Designing a minibinder against NarL

A methionine on one of its helices marks the site studied here on NarL, a bacterial nitrate/nitrite response regulator. Two isoleucines lie beside it, with charged side chains and loops around them.

The target sequence is MATRPGSIDELTPREMDVLRLLGQGLPNRQIAARLDINERTVKYHVSAILAKLEASNRTEAIMRAIERGLITLEG

The starting 88-residue minibinder is SNRTERAVLLLEARQAERLSPEQRRRLVERVRRYLRRVLARSGSRSPASNEREVERFARLLERADPREFGRLVRVFVDAAAADEDDDD

Predicted starting complex, target first:
């Protein structure tokens, strides 16, 4: 099976937590503080998110996530 | 500097509901210039790829209602700054 319906479920729950904070525009150090993990672990999660969303940077990843309905904007 | 321009853009984004359509169009153009500069500094992608990303963002802004417009500007300006800060 080369493909799966709803492939966005490839993001882990922790990656979704990180993605939501990326969508708030937070830098890695602030994401790390919010999740009570070290910044290197955040960088690892960000890299995985970029790969799964086929994005080159966090700005592109956020745009793709919004376009796909994975996150919503906070007011 | 990028920090100064970021601060100005964020201030205007907070007032986006009060901006006229013409003022919002001008803000979009300033955001495009800001994103081009910040993405170019990262150096990890081609100029053509950066331009496509900026154009996608501009299209989202053009279709957004006034409240969503301000949130989009804030989120993307902050995300671009975070990309610059978080590079190794």
């Amino acid at each position: 099976m080369a493909t799966r319906p709803g492939s966005i479920d490839e993001l882990t729950p922790r990656e979704m937590d990180v993605l939501r904070l990326l969508g708030q525009g937070l830098p890695n150090r602030q994401i790390a503080a919010r999740l009570d993990i070290n910044e290197r672990t955040v960088k690892y999660h960000v890299s995985a998110i970029l790969a799964k969303l086929e994005a080159s940077n966090r700005t592109e990843a956020i745009m793709r996530a919004i376009e796909r309905g994975l996150i919503t904007l906070e007011g | 500097s990028n920090r100064t321009e970021r601060a100005v853009l964020l201030l205007e984004a907070r007032q986006a509901e009060r901006l006229s359509p013409e003022q919002r169009r001008r803000l979009v153009e300033r955001v495009r210039r800001y994103l081009r500069r910040v993405l170019a500094r990262s150096g990890s992608r081609s100029p053509a790829s950066n331009e496509r990303e900026v154009e996608r963002f501009a299209r989202l802004l053009e279709r957004a209602d006034p409240r969503e417009f301000g949130r989009l500007v804030r989120v993307f300006v902050d995300a671009a700054a975070a990309d610059e800060d978080d590079d190794d």

All structures here are computed, and every verdict on binding comes from those models rather than from measurement. The binder initially lays its third and fourth helices over NarL's Ile62 and Met63, while its Asp83 hydrogen-bonds to NarL's Arg58 and Thr59. Each mutant is built on, and compared with, the working design, meaning the best binder so far.

Is Phe57→Val likely to gain or lose affinity for the target? It is likely to gain, and the change is kept. On the binder's third helix, valine rests against target Met63 just as phenylalanine did. A compact hydrophobic group seems sufficient, though the contacts do not show why it does better.

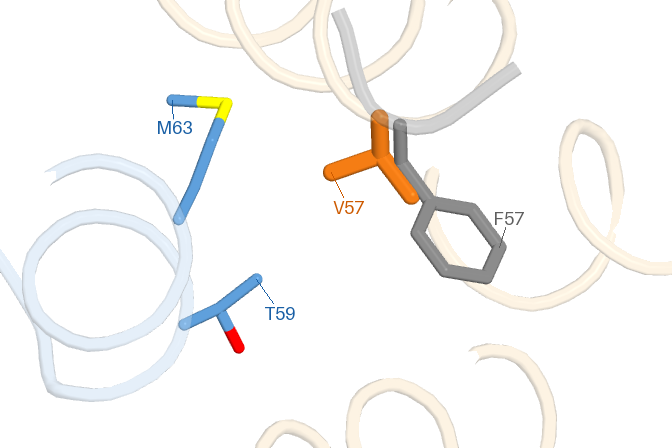
Phe57→Val is shown near Thr59 and Met63, with the old side chain gray, the new one orange and target residues blue. In every panel, a dashed line is a polar contact in that particular model; only those that persist from model to model count as bonds in the text.

Is Ala80→Leu predicted to be affinity-enhancing, affinity-reducing or neutral? Affinity-reducing, so alanine stays. Both side chains only graze target Thr59 from the fourth helix. The added bulk finds no new partner and may disturb the fit, as binder Asp83 loses touch with target Asn57.

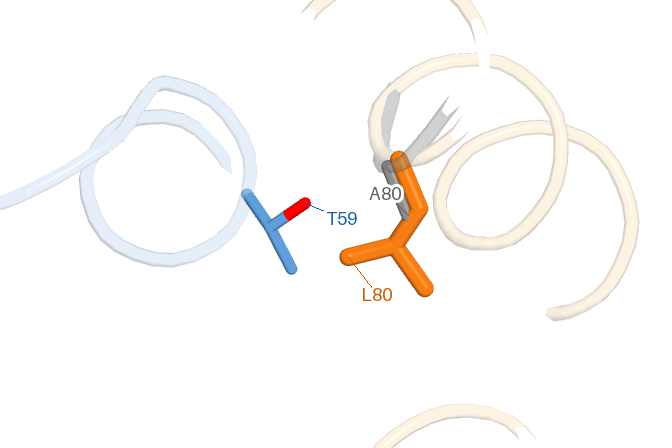
Ala80→Leu is shown beside target Thr59.

Does Phe76→Tyr reduce predicted binding? Yes, greatly, and it is discarded. The fourth-helix phenylalanine lies against NarL's Thr59, Ile62, Met63 and Ile66, whereas the mutant cannot be placed reliably. Tyrosine adds a hydroxyl, which this largely hydrophobic patch probably accommodates poorly.

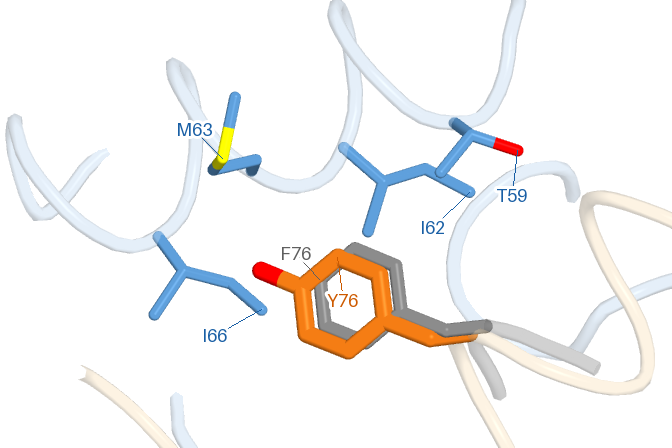
Phe76→Tyr is shown with target Thr59, Ile62, Met63 and Ile66.

Does Leu60→Gln raise, lower or preserve modelled binding? It lowers it, and leucine stays. This third-helix leucine only brushes target Ile66, yet glutamine leaves the binding arrangement uncertain. A polar amide may suit neither the patch's edge nor the binder's own packing.

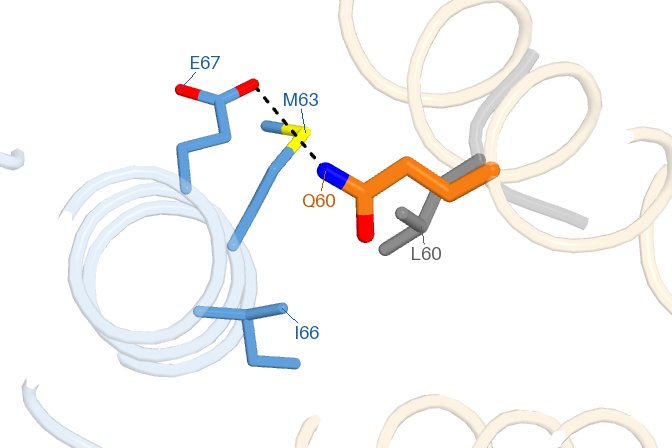
Leu60→Gln is shown near target Met63, Ile66 and Glu67.

Is Val57→Lys/Arg71→Ile likely to gain or lose affinity? It is likely to lose a great deal and is set aside. Binder Val57 touches target Met63, and Arg71, on the fourth helix, hydrogen-bonds to the backbone of target Leu73. The mutant has no dependable placement. Either a charge beside the methionine or the missing hydrogen bond could be responsible.

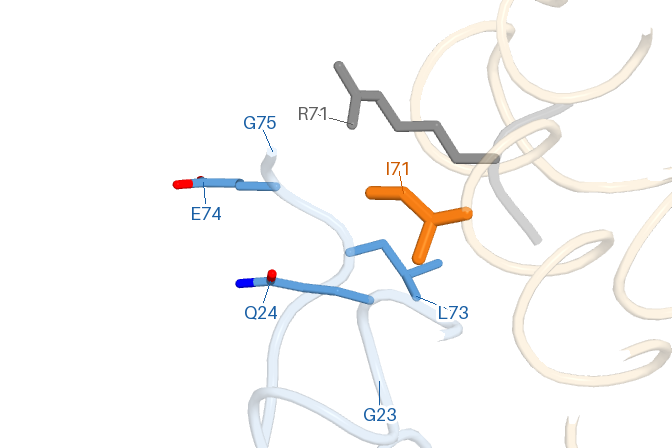
Arg71→Ile is shown near target Leu73, Glu74 and Gly75.

How does the model class Phe76→Gly/Ala79→Pro: enhancing, reducing or neutral? Strongly affinity-reducing, so neither change survives. Glycine removes the ring from NarL's hydrophobic patch, and proline replaces an alanine that skims target Arg58, Thr59 and Ile62. No convincing complex emerges. Both substitutes tend to destabilize helices, so the fourth helix itself may suffer.

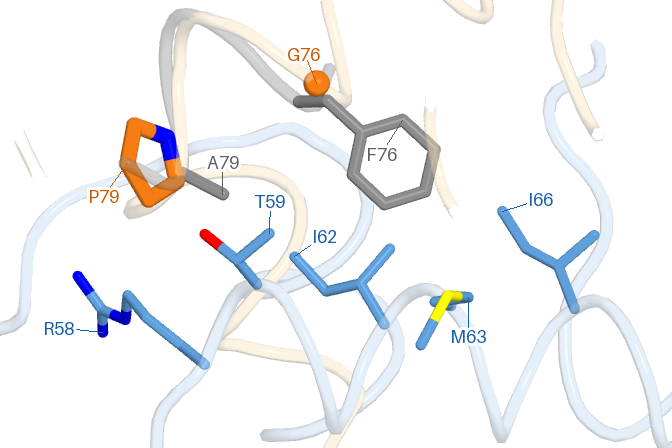
Phe76→Gly/Ala79→Pro is laid onto the earlier design's pose, near target Arg58, Thr59, Ile62, Met63 and Ile66.

Does Arg45→Ala reduce predicted binding? No, it increases it and joins the working design. This loop arginine forms a salt bridge with target Glu60, while alanine merely approaches target Ser56 and Asn57. Neighboring binder Ser44 gains a hydrogen bond to Asn57, suggesting that a better-seated loop can outweigh a salt bridge.

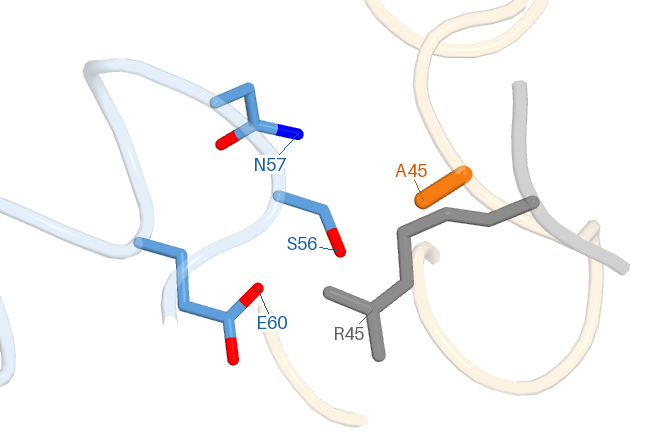
Arg45→Ala is shown with target Ser56, Asn57 and Glu60.

Does Arg56→Met/Asp86→Glu raise, lower or preserve modelled binding? It lowers it sharply and is dropped. In the working design, third-helix Arg56 touches target Met63 and pairs with target Glu67, while Asp86 in the tail pairs with target Arg58. The mutant's position is unresolved. Methionine cannot form a salt bridge and glutamate may overreach, but their effects cannot be separated.

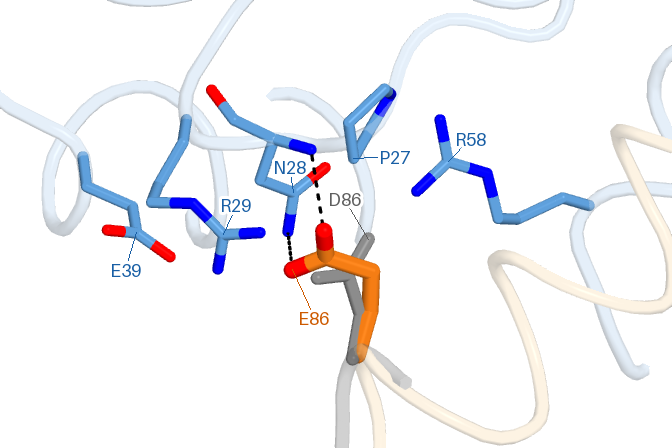
Asp86→Glu is shown near target Asn28, Glu39 and Arg58.

Is Leu60→Ile/Leu72→Ile likely to gain or lose affinity? It is likely to lose, so both leucines remain. Binder residue 60 keeps target Met63 but no longer reaches Ile66, while residue 72, on the fourth helix, still meets target Leu73. Isoleucine branches closer to the backbone, so shape may matter even when hydrophobicity is preserved.

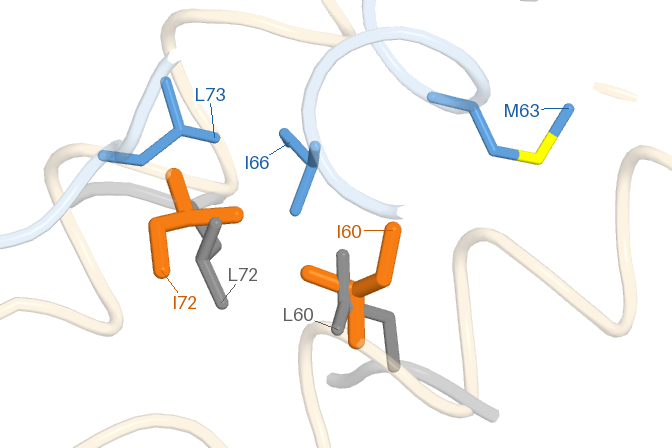
Leu60→Ile/Leu72→Ile is shown with target Met63, Ile66 and Leu73.

Would Ala79→Thr/Asp83→Tyr be expected to enhance affinity, reduce it or be neutral? It is expected to reduce it heavily, and is not kept. Binder Asp83 hydrogen-bonds to the backbone of target Arg58 and Thr59 and to the threonine side chain, which tyrosine could hardly reproduce. Threonine may also crowd binder position 79. With no trustworthy complex, the cause stays open.

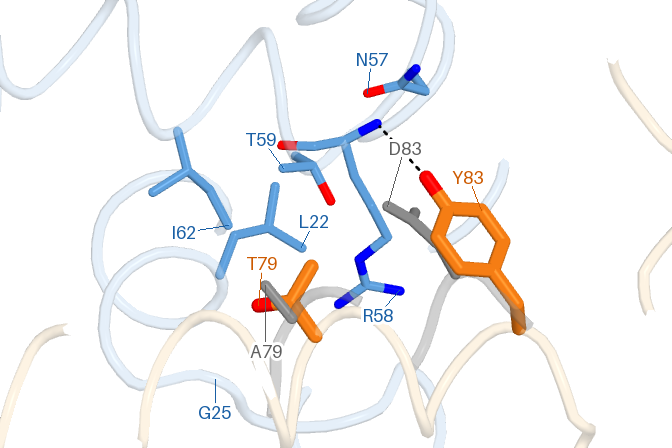
Ala79→Thr/Asp83→Tyr is shown near target Asn57, Arg58, Thr59 and Ile62.

Does Glu53→Thr/Ala82→Leu reduce predicted binding? No, it increases it greatly, and both changes carry forward. On the third helix, threonine removes a negative charge beside target Glu60 and also reaches Met63. On the fourth, leucine offers more hydrophobic surface to target Pro27 and Arg58, which alanine already touched. Either or both could explain the gain.

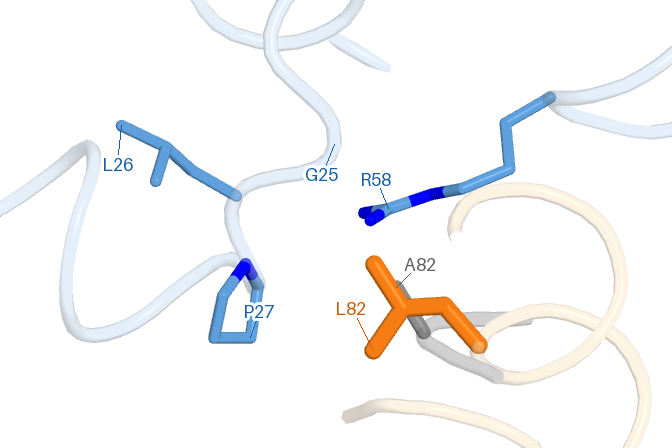
Ala82→Leu is shown with target Gly25, Leu26, Pro27 and Arg58.

Does Phe76→Ser raise, lower or preserve modelled binding? It lowers it, and phenylalanine stays. Serine retains target Met63 but loses Ile62 and Ile66, probably leaving the patch underfilled. A new salt bridge between binder Arg59 and target Glu67 does not make up the difference.

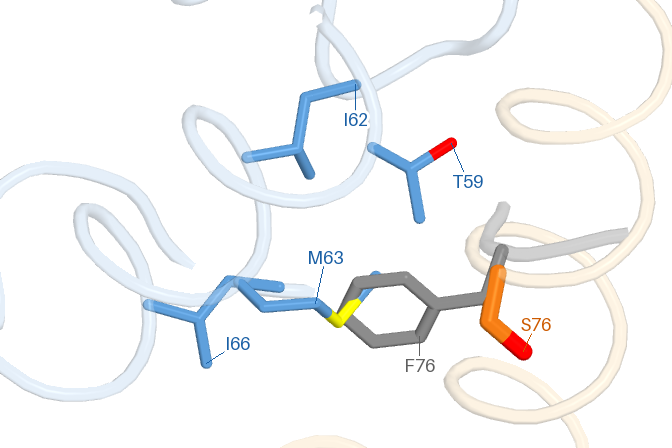
Phe76→Ser is shown beside target Thr59, Ile62, Met63 and Ile66.

Is Phe76→Leu likely to gain or lose affinity? It is likely to lose and is passed over. Leucine holds target Ile62 and Met63 but falls short of Ile66, suggesting that the ring's reach matters as well as its hydrophobicity.

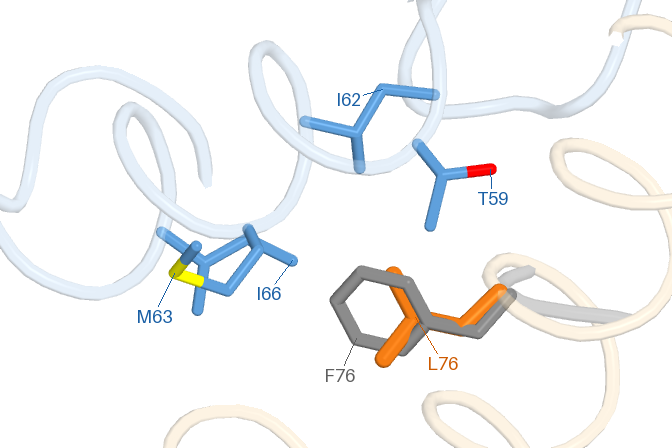
Phe76→Leu is shown near target Thr59, Ile62, Met63 and Ile66.

On the present working design, is Phe76→Tyr predicted to be enhancing, reducing or neutral? Strongly affinity-reducing, and again it is discarded. This time the complex can be modelled, with the ring touching target Ile62 and Met63 but no longer Ile66. The hydroxyl may push it out of position.

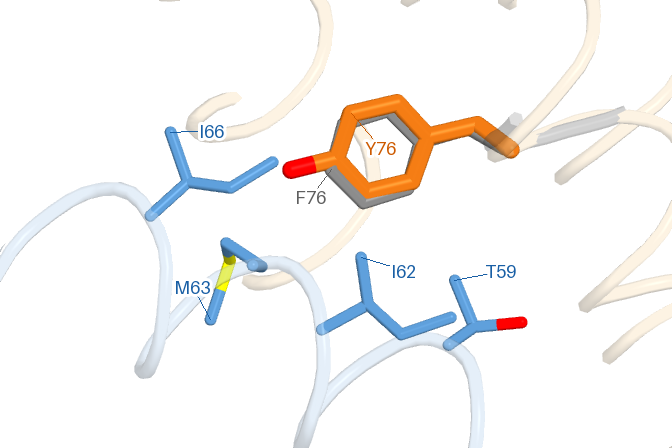
Phe76→Tyr is shown among target Thr59, Ile62, Met63 and Ile66.

Does Asn50→Phe/Leu82→Phe reduce predicted binding? Yes, greatly, so neither is adopted. Third-helix Asn50 grazes target Asn57, but its replacement finds no lasting partner. Binder Phe82 adds target Gly25 and Leu26 to leucine's contacts, while binder Val75 loses target Ile62. Extra bulk may shift the fourth helix, although either change could be responsible.

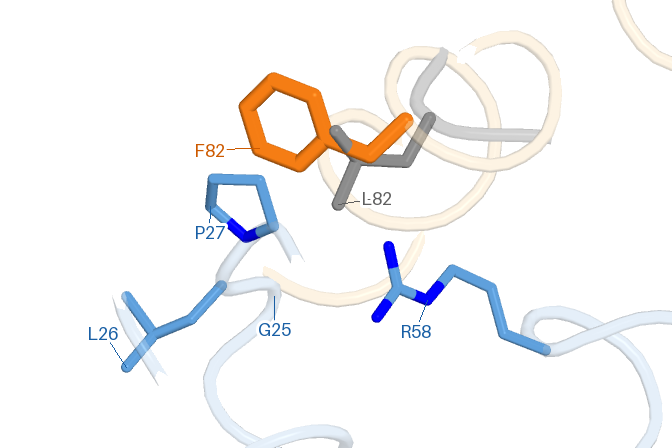
Leu82→Phe is shown with target Gly25, Leu26, Pro27 and Arg58.

Does Ser49→Arg/Asp78→Leu raise, lower or preserve modelled binding? It raises it, and both enter the working design. Where third-helix serine hardly reaches target Glu60, arginine forms a salt bridge and hydrogen-bonds to target Ser56 and the Glu54 backbone, despite nearby target Arg64. Fourth-helix leucine covers target Gly25 as aspartate did, but without a charge. Both plausibly help, though neither is tested alone.

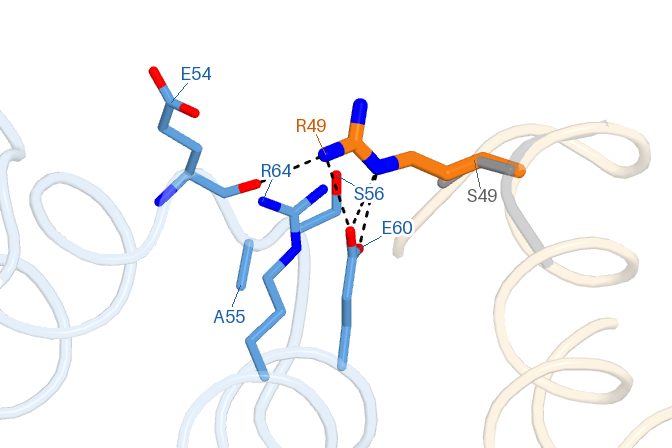
Ser49→Arg is shown with target Glu54, Ser56, Glu60 and Arg64.

Is Thr53→Lys/Leu72→Met likely to gain or lose affinity? It is likely to lose and is left behind. Lysine turns threonine's contact with target Glu60 into a salt bridge and bonds to target Ser56, while methionine reaches target Ile66 as well as Leu73. However, binder Arg49 and Ser44 lose their hydrogen bonds to target Glu54 and Asn57, respectively. Lysine may compete with Arg49, though methionine could also contribute.

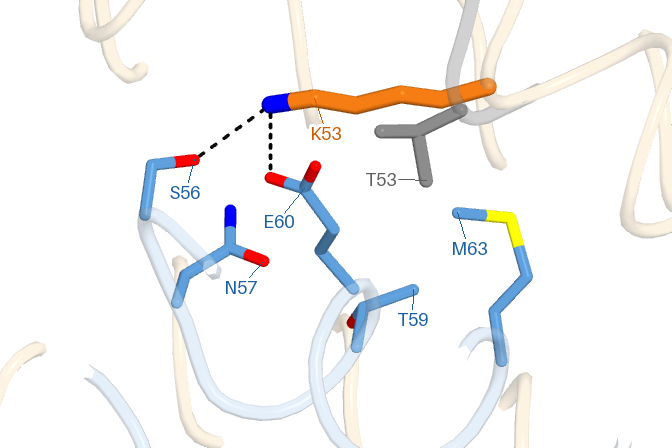
Thr53→Lys is shown near target Ser56, Asn57 and Glu60.

How does the model class Glu68→Ala: enhancing, reducing or neutral? Roughly neutral, so the working design stands. Neither side chain makes lasting contact with NarL from this fourth-helix position, which probably explains the indifference.

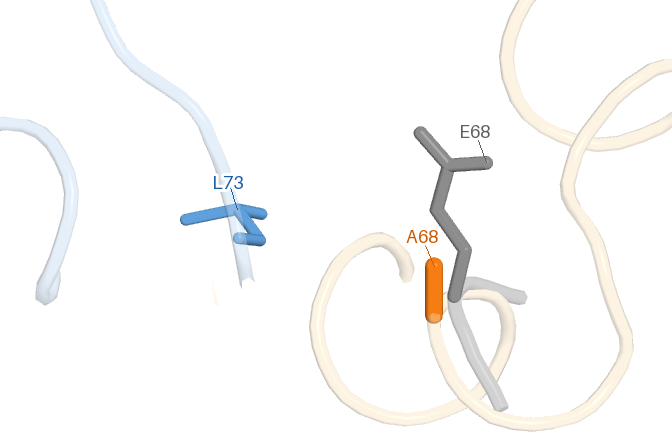
Glu68→Ala is shown with target Leu73.

The best design overall carries Arg45→Ala/Ser49→Arg/Glu53→Thr/Phe57→Val/Asp78→Leu/Ala82→Leu. It is predicted to bind far better than the start, with a confidently modelled interface.

Its sequence is SNRTERAVLLLEARQAERLSPEQRRRLVERVRRYLRRVLARSGSASPARNERTVERVARLLERADPREFGRLVRVFVLAAALDEDDDD

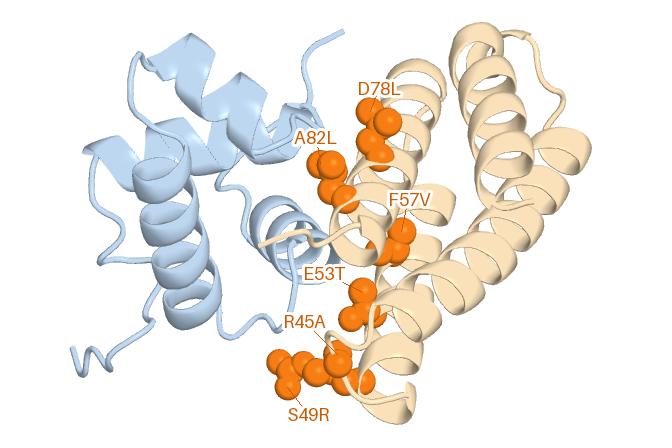
The final complex shows the target in pale blue and the binder in pale orange, with side chains that differ from the start as orange spheres.

The predictions favor a closely fitted hydrophobic center over NarL's Ile62, Met63 and Ile66. On the binder, that means phenylalanine at 76, supported by valine at 57 and leucine at 60. Smaller residues or tyrosine at 76 fare worse, as does glutamine at 60.

Around that center, the models favor small binder residues at 45 and 80. Evidence from paired changes also supports Arg49 and an uncharged Thr53 facing NarL's Glu60, and binder leucines at 78 and 82 over NarL's Gly25 and Pro27. It argues for keeping binder Ala79 small and retaining Asp83 against NarL's Arg58 and Thr59, Arg56 against its Glu67, and Arg71 and Leu72 against its Leu73. What the predictions discourage is polarity in the hydrophobic center, helix-breaking residues in the fourth helix, and added bulk or charge that displaces existing contacts.